Designing a minibinder against GldC

The target was the gliding motility protein GldC from Bacteroidota.

Target sequence: MDKITKTSTINITVGLDDHNVPVSIAWLSDDGPTAGKTQPGKAMLLSLFDSESLDTLKIDLWTKDMQVKEMDRFFYQTLRALTETYFKATQNQDLAEAMQSFVQYFGEKTEIVPPLKKG

Starting binder sequence: GRRRLFLIEVEFEVEHEGKRYKAKGSLFGIKSDDGVESLSARISVALLSLDAPEEDERELRRIVNDLDIDNAEEIAERARPIFERVLRRFLE

Backbone model:
């Protein structure tokens, strides 16, 4: 059994209206660069891989005032991060390359990044 | 052009208000004979990670464009001050 030498706590508070629709997201970490400072958010995508069932549980939500352009940016940044994580974890080069190519396509189609020059 | 996936990581530290932050920068993307086709430049500190701002990402892209990705140590060395600058701004 591995020894725990440190713990880190992240608190996420979701404000809901009278129809259970998110209207605020706040998060607070006790470690790292934002420690002790409550941070606002407009969206979150949380994935928990259950070690017994091997199912992925998702807590995905966003506040009412999230705009389409903000959602595009949020997904673009998320896809970039997921692709890198997948490659680091699996070393599956061919699939990670395909994923990163899609990230570029996503960025171009949402007008977050300019199209590739010449080619 | 032959496309190559790359991941180049650089460890660094920044001191801010008497506290030292150990961090890692990453350059992850695809480069071909025509240059960098896709680049994700990110910083991780503790359990948090975030993208480098667009201006800093453009500067990092030039470094990766100008060097052979097999020369990861030189790319990391040139990238380190940019990642340090990004983290300092985030801490402020």
């Amino acid at each position: 059994m591995d020894k725990i030498t440190k713990t880190s706590t992240i608190n996420i508070t979701v404000g809901l209206d009278d129809h259970n629709v998110p209207v605020s997201i706040a998060w607070l970490s006790d470690d790292g660069p934002t420690a002790g400072k409550t941070q606002p958010g407009k969206a979150m995508l949380l994935s928990l891989f259950d070690s017994e069932s091997l199912d992925t549980l998702k807590i995905d939500l966003w506040t009412k005032d999230m705009q389409v352009k903000e959602m595009d940016r949020f997904f673009y940044q998320t896809l970039r991060a997921l692709t890198e994580t997948y490659f680091k974890a699996t070393q599956n080069q061919d699939l990670a390359e395909a994923m990163q190519s899609f990230v570029q396509y996503f960025g171009e189609k949402t007008e977050i990044v300019p199209p590739l020059k010449k080619g | 052009g032959r496309r190559r996936l790359f991941l180049i990581e650089v460890e660094f530290e920044v001191e801010h208000e008497g506290k030292r932050y150990k961090a890692k920068g990453s350059l992850f993307g695809i480069k071909s004979d025509d240059g960098v086709e896709s680049l994700s430049a990110r910083i991780s500190v503790a359990l948090l990670s975030l993208d480098a701002p667009e201006e800093d990402e453009r500067e990092l892209r030039r470094i990766v464009n100008d060097l052979d990705i097999d020369n990861a140590e030189e790319i990391a060395e040139r990238a380190r001050p940019i990642f340090e600058r990004v983290l300092r701004r985030f801490l402020e």

All structures and binding outcomes here were computed, not measured.

1. Swapping F to W at position 28 and E to M at position 54 gave a mutant predicted to underperform the starting design, which remained the running best. On the binder's second strand, the larger indole kept the phenylalanine's contacts with target T83, E84, F87 and Q100, reached A96, and hydrogen bonded to T83 and Q100. However, methionine in the first helix gave up a salt bridge to target R73, and binder S40 lost its hydrogen bonds to target R80 and Q100. Either swap could have been responsible.

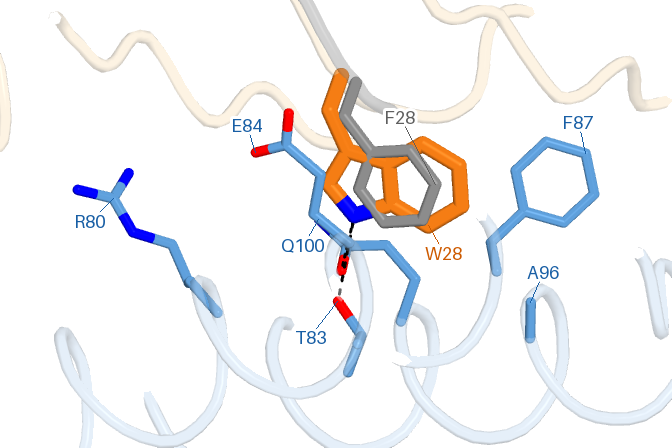
F to W at position 28, with the old side chain gray, the new one orange, and target residues including T83, F87 and Q100 blue. Dashes in these pictures mark polar contacts in a single prediction; the text goes by what most predictions agree on, which may be fewer bonds.

2. Predicted binding after R to K at position 3 was on par with that of the running best, and the swap was not kept. This loop arginine had formed a salt bridge with target E97 and a hydrogen bond to S101. Lysine only grazed them, suggesting that those bonds were dispensable, at least while the positive charge remained.

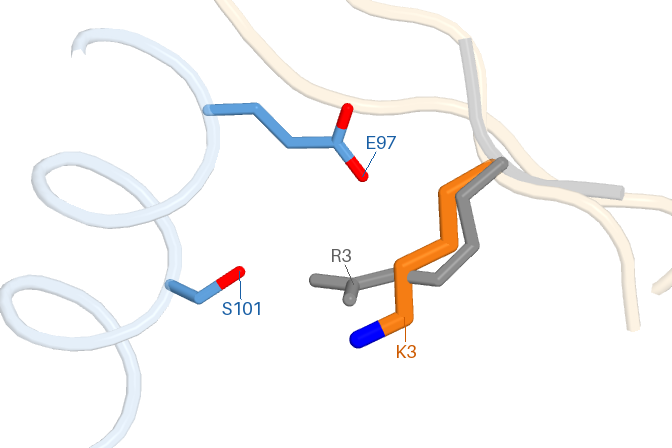
R to K at position 3, with target E97 and S101.

3. The summary for F to L at position 28 was a predicted improvement, and this mutant became the running best. Leucine still rested on target T83 and E84 but no longer reached F87 or Q100. Binder S38 gained a hydrogen bond to target Q104 and binder R42 a salt bridge with target E84, while binder S40 lost its hydrogen bond to target R80. The smaller hydrophobic side chain may have let the sheet settle better against the target's helices.

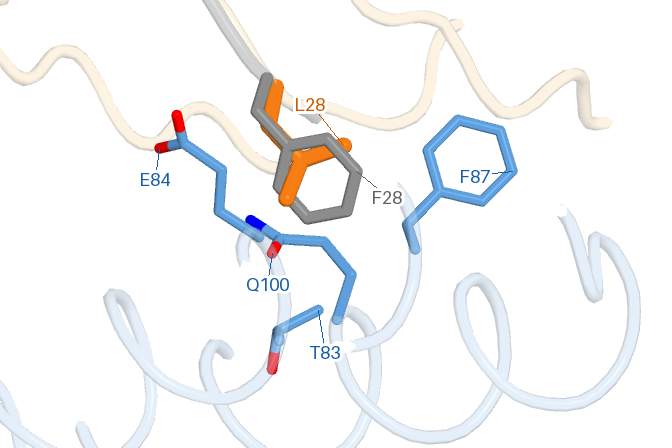
F to L at position 28, with target T83, E84, F87 and Q100.

4. The pair R to L at position 3 and L to Q at position 48 was predicted to underperform the running best by a wide margin. Leucine could not keep the arginine's bonds to target E97 and S101. On the fourth strand, glutamine retained contact with target P33, added W27, and hydrogen bonded to T34 and the D31 backbone. Target R80 traded a hydrogen bond with the backbone of binder L39 for one with binder S40. The added polar contacts did not rescue the mutant, and the effects of the swaps could not be separated.

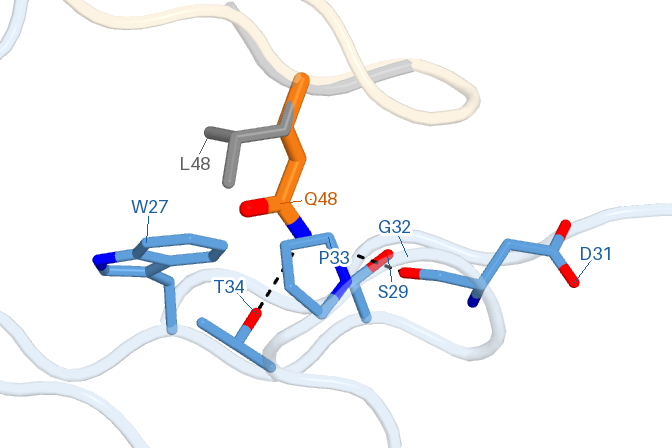
L to Q at position 48, with target residues including W27, D31, P33 and T34.

5. Binding after S to T at position 32 was expected to be about equal to that of the running best, which stayed unchanged. Neither side chain made lasting contact with the target from this loop, so the extra methyl group probably had little to act on.

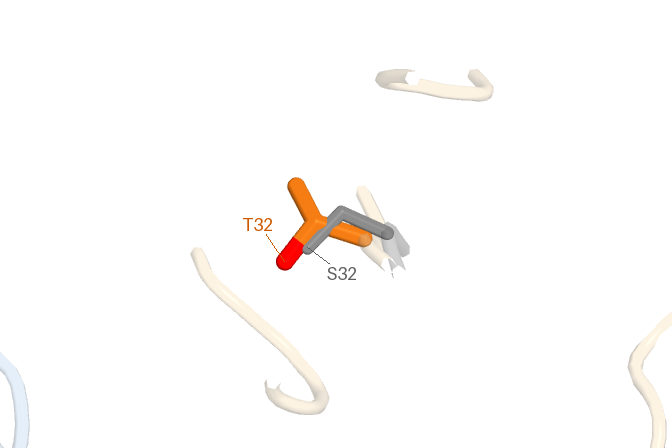
S to T at position 32, with no target residue near enough to be drawn.

6. For I to T at position 30 with L to A at position 39, the prediction was a setback. Isoleucine on the second strand had lain across target E97, Q100 and S101, whereas the smaller, more polar threonine met only Q100. Alanine on the third strand preserved the backbone hydrogen bond to target R80. Binder R3 settled against target E97 but lost its bond to S101, and binder R42 lost its salt bridge with target E84. Reduced packing at position 30 was a plausible cause, though it was not isolated.

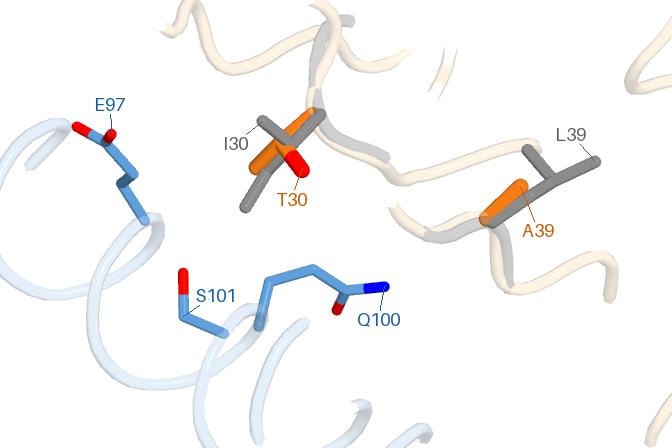
I to T at position 30 and L to A at position 39, with target E97, Q100 and S101.

7. The swap of I to D at position 30 left the mutant far below the running best in predicted binding. The packing against target E97, Q100 and S101 disappeared, and a carboxylate now sat near the acidic E97. Binder L28 gained a backbone hydrogen bond to target Q100, but binder S38 lost its bond to target Q104. Charge repulsion probably compounded the loss of nonpolar surface.

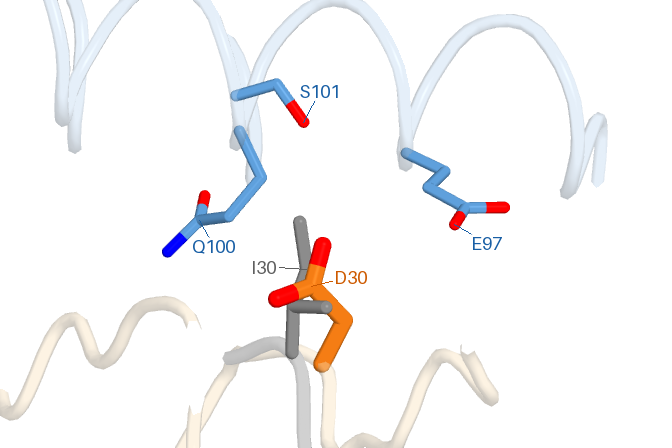
I to D at position 30, with target E97, Q100 and S101.

8. Modelled binding after Y to F at position 21 and L to A at position 28 was much worse than that of the running best. On the second strand, tyrosine had touched target P33, and leucine target T83 and E84. The swaps removed a hydroxyl and most of the leucine side chain, but the mutant could not be placed reliably on the target, so no new contacts could explain the result.

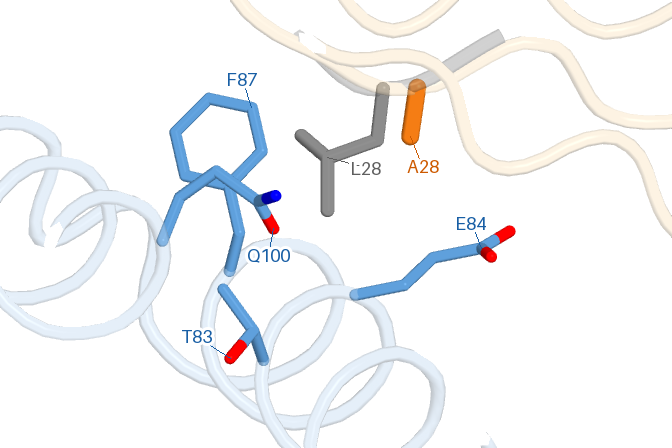
L to A at position 28, with target T83, E84, F87 and Q100.

9. The summary for L to N at position 5 was a large predicted setback. Leucine on the first strand had nestled against target F87, A96 and E97; asparagine offered only a hydrogen bond to the backbone of target Q93. Binder I30 also lost contact with target S101, and binder S38 its bonds to target Q100 and Q104. An amide seemed poorly suited to the nonpolar patch around target F87 and A96.

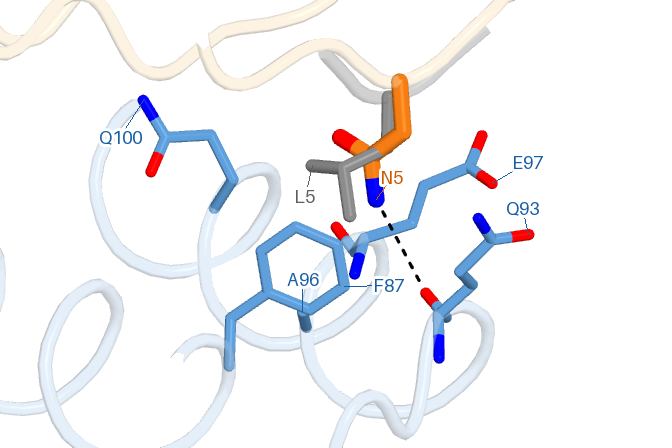
L to N at position 5, with target residues including F87, Q93, A96 and E97.

10. With E to N at position 57, the binder was predicted to underperform the running best. Glutamate in the first helix had formed a salt bridge with target R80, which the shorter, neutral asparagine scarcely reached. Binder E54 switched its salt bridge from target R73 to R80, and binder L28 gained a backbone hydrogen bond to target Q100, but these apparently did not replace the original pairing.

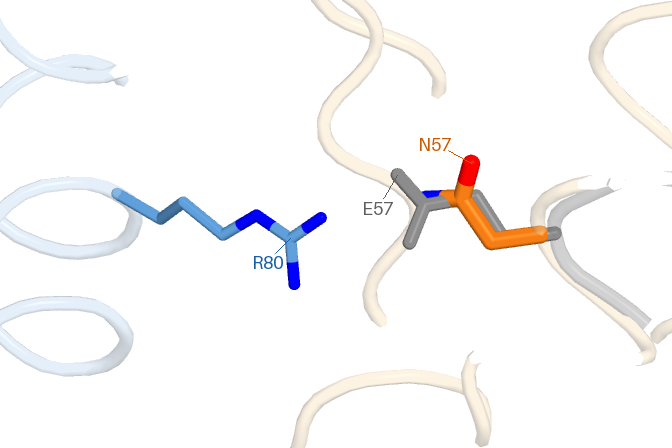
E to N at position 57, with target R80.

11. Computed binding after S to D at position 40 was far worse than that of the running best. On the third strand, aspartate kept the serine's contact with target R80 and hydrogen bond to Q100, and added a salt bridge to R80. Yet binder L39 lost its backbone bond to target R80, binder S38 its bond to target Q104, and binder I30 its contact with target S101. Accommodating the larger, charged group may have cost more than the salt bridge returned.

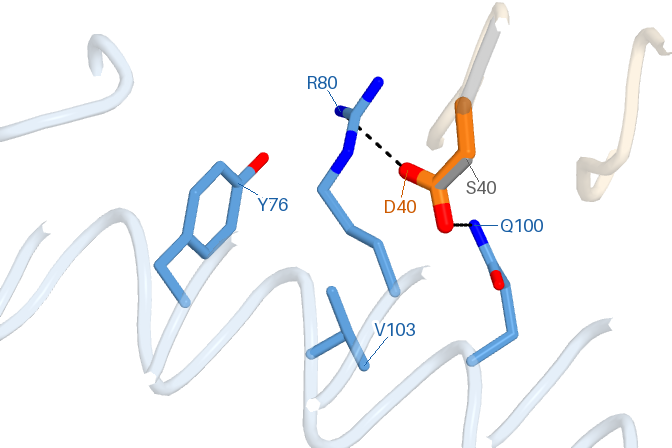
S to D at position 40, with target Y76, R80, Q100 and V103.

12. The swap of L to E at position 39 amounted to a predicted setback. Leucine had hydrogen bonded to target R80 through its backbone, whereas glutamate only brushed R80 and Q100. Since the lost bond did not involve the leucine side chain, the effect was probably indirect, perhaps a shift of the third strand.

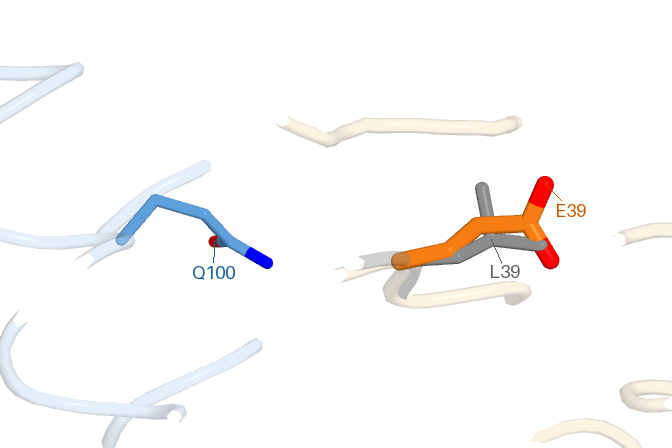
L to E at position 39, with target Q100.

13. The pair S to Y at position 40 and L to I at position 48 was predicted to fall far short of the running best. Tyrosine lay against target R80 and A81 without the serine's hydrogen bond to Q100, and isoleucine contacted target W27 instead of P33. Binder S38 came away from target Q104, and binder I30 from target S101. Crowding at position 40 would fit the aspartate result, although position 48 could also have contributed.

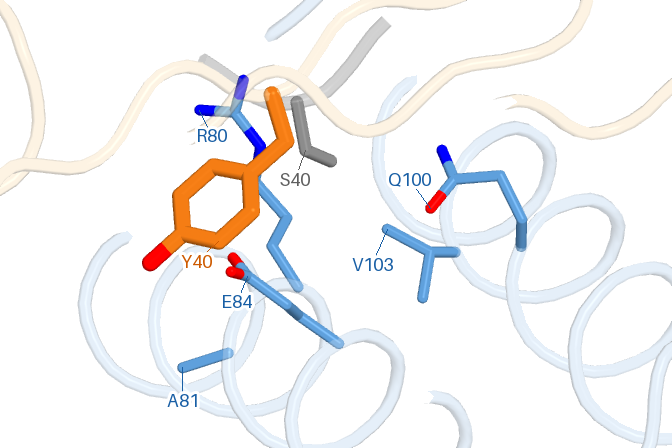
S to Y at position 40, with target residues including R80, A81 and Q100.

14. Predicted binding after A to G at position 46 and R to V at position 61 was better than that of the running best, and both swaps were carried forward. The loop alanine had only skimmed target D31 and G32, and the arginine in the first helix target L116. Neither replacement contacted the target steadily, and binder L39 lost its backbone bond to target R80, so that bond appeared not to be essential. The contacts did not explain the gain.

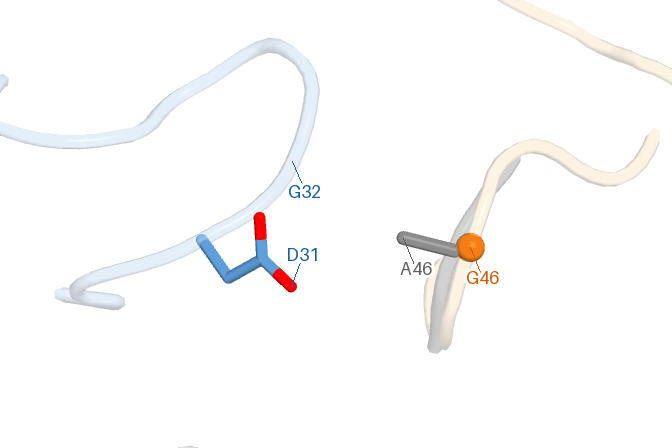
A to G at position 46, with target D31 and G32.

15. For L to R at position 5 with L to M at position 28, the prediction was a severe setback against the new running best. Binder L5 had covered target F87, Q93, A96 and E97, and binder L28 target T83 and E84. No dependable arrangement of the mutant complex emerged. A charge on the nonpolar patch might have been harmful, but the methionine could not be ruled out.

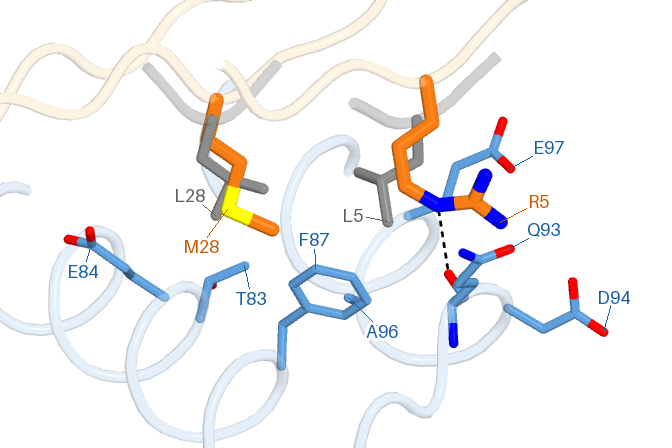
L to R at position 5 and L to M at position 28, with target residues including T83, E84, F87 and A96.

16. Swapping L to F at position 28 and R to Y at position 42 gave a mutant expected to underperform the running best greatly. Phenylalanine regained target F87 and Q100, binder L7 met target E84, and binder S40 recovered its hydrogen bond to target R80. Tyrosine on the third strand touched target A81 and E84 but could not form the arginine's salt bridge with E84. The reversal at position 28 probably hurt, given mutant 3, and the lost charge pair may have added to the cost.

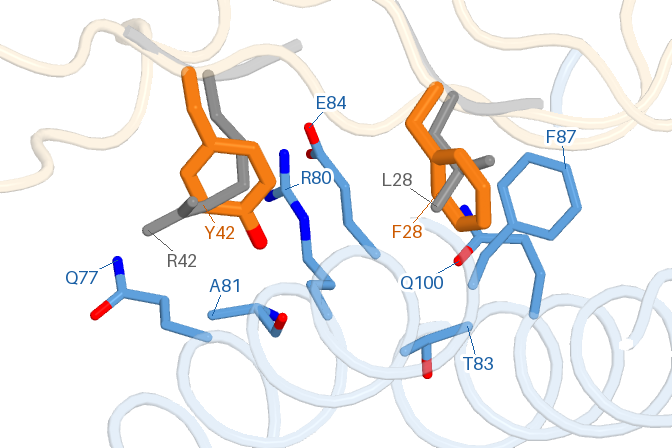
L to F at position 28 and R to Y at position 42, with target residues including A81, E84, F87 and Q100.

17. Modelled binding after L to D at position 5 was much worse than that of the running best. Aspartate lost target F87, Q93 and A96 and stayed against only the similarly charged E97. Binder L28 now reached target F87, without making up the difference. As with asparagine, a polar group of roughly leucine's size seemed unable to replace its hydrophobic packing.

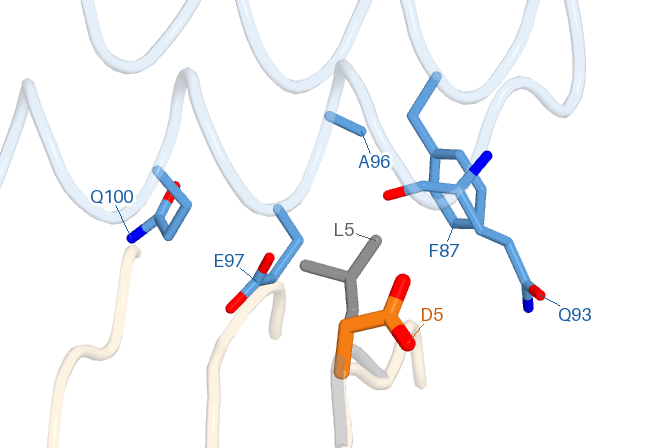
L to D at position 5, with target residues including F87, Q93, A96 and E97.

18. The summary for V to I at position 36 was a neutral change in predicted binding, and the swap was not kept. This loop valine had lightly touched target L116 and K117, and isoleucine just grazed L116. Binder L48 lost contact with target P33 at no evident cost. Position 36 was probably too peripheral for an added carbon to matter.

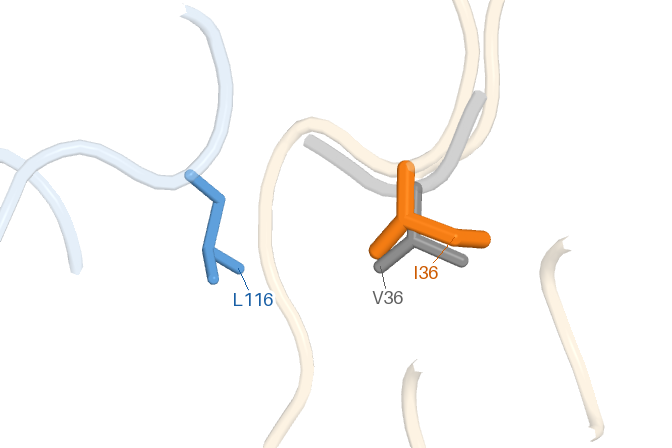
V to I at position 36, with target L116.

The best design overall was mutant 14, carrying F to L at position 28, A to G at position 46 and R to V at position 61. It was predicted to bind far better than the starting design, with a confidently modelled interface.

Final binder sequence: GRRRLFLIEVEFEVEHEGKRYKAKGSLLGIKSDDGVESLSARISVGLLSLDAPEEDERELVRIVNDLDIDNAEEIAERARPIFERVLRRFLE

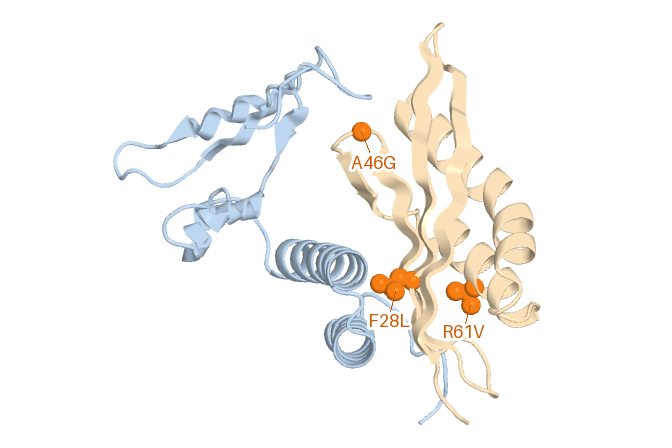
The whole final complex, with the target pale blue, the binder pale orange, and side chains that differ from the start as orange spheres.

Against the helical face of GldC, the predictions favored medium-sized aliphatic side chains: binder L5 on target F87 and A96, binder L28 on target T83 and E84, and binder I30 across target E97, Q100 and S101. Leucine was preferred to phenylalanine at position 28 despite touching less of the target. Beside this patch, they favored a small serine at position 40 and retaining leucine at 39, with binder S38 hydrogen bonding to target Q100 and Q104.

The favored design also matched the target's charges, with binder E57 and D51 at target R80, binder R42 at target E84, and a basic residue at position 3 near target E97. Binder Y21, V45, L48, F90 and L91 surrounded target P33, though none was tested alone. Glycine at 46 and valine at 61 were favored as a pair, for reasons the contacts left open. The predictions argued against polar or acidic residues at positions 5 and 30, bulk or negative charge at 40, and removing the acid at 57. They also gave no reward for a new hydrogen bond or salt bridge that came at the expense of the central hydrophobic packing.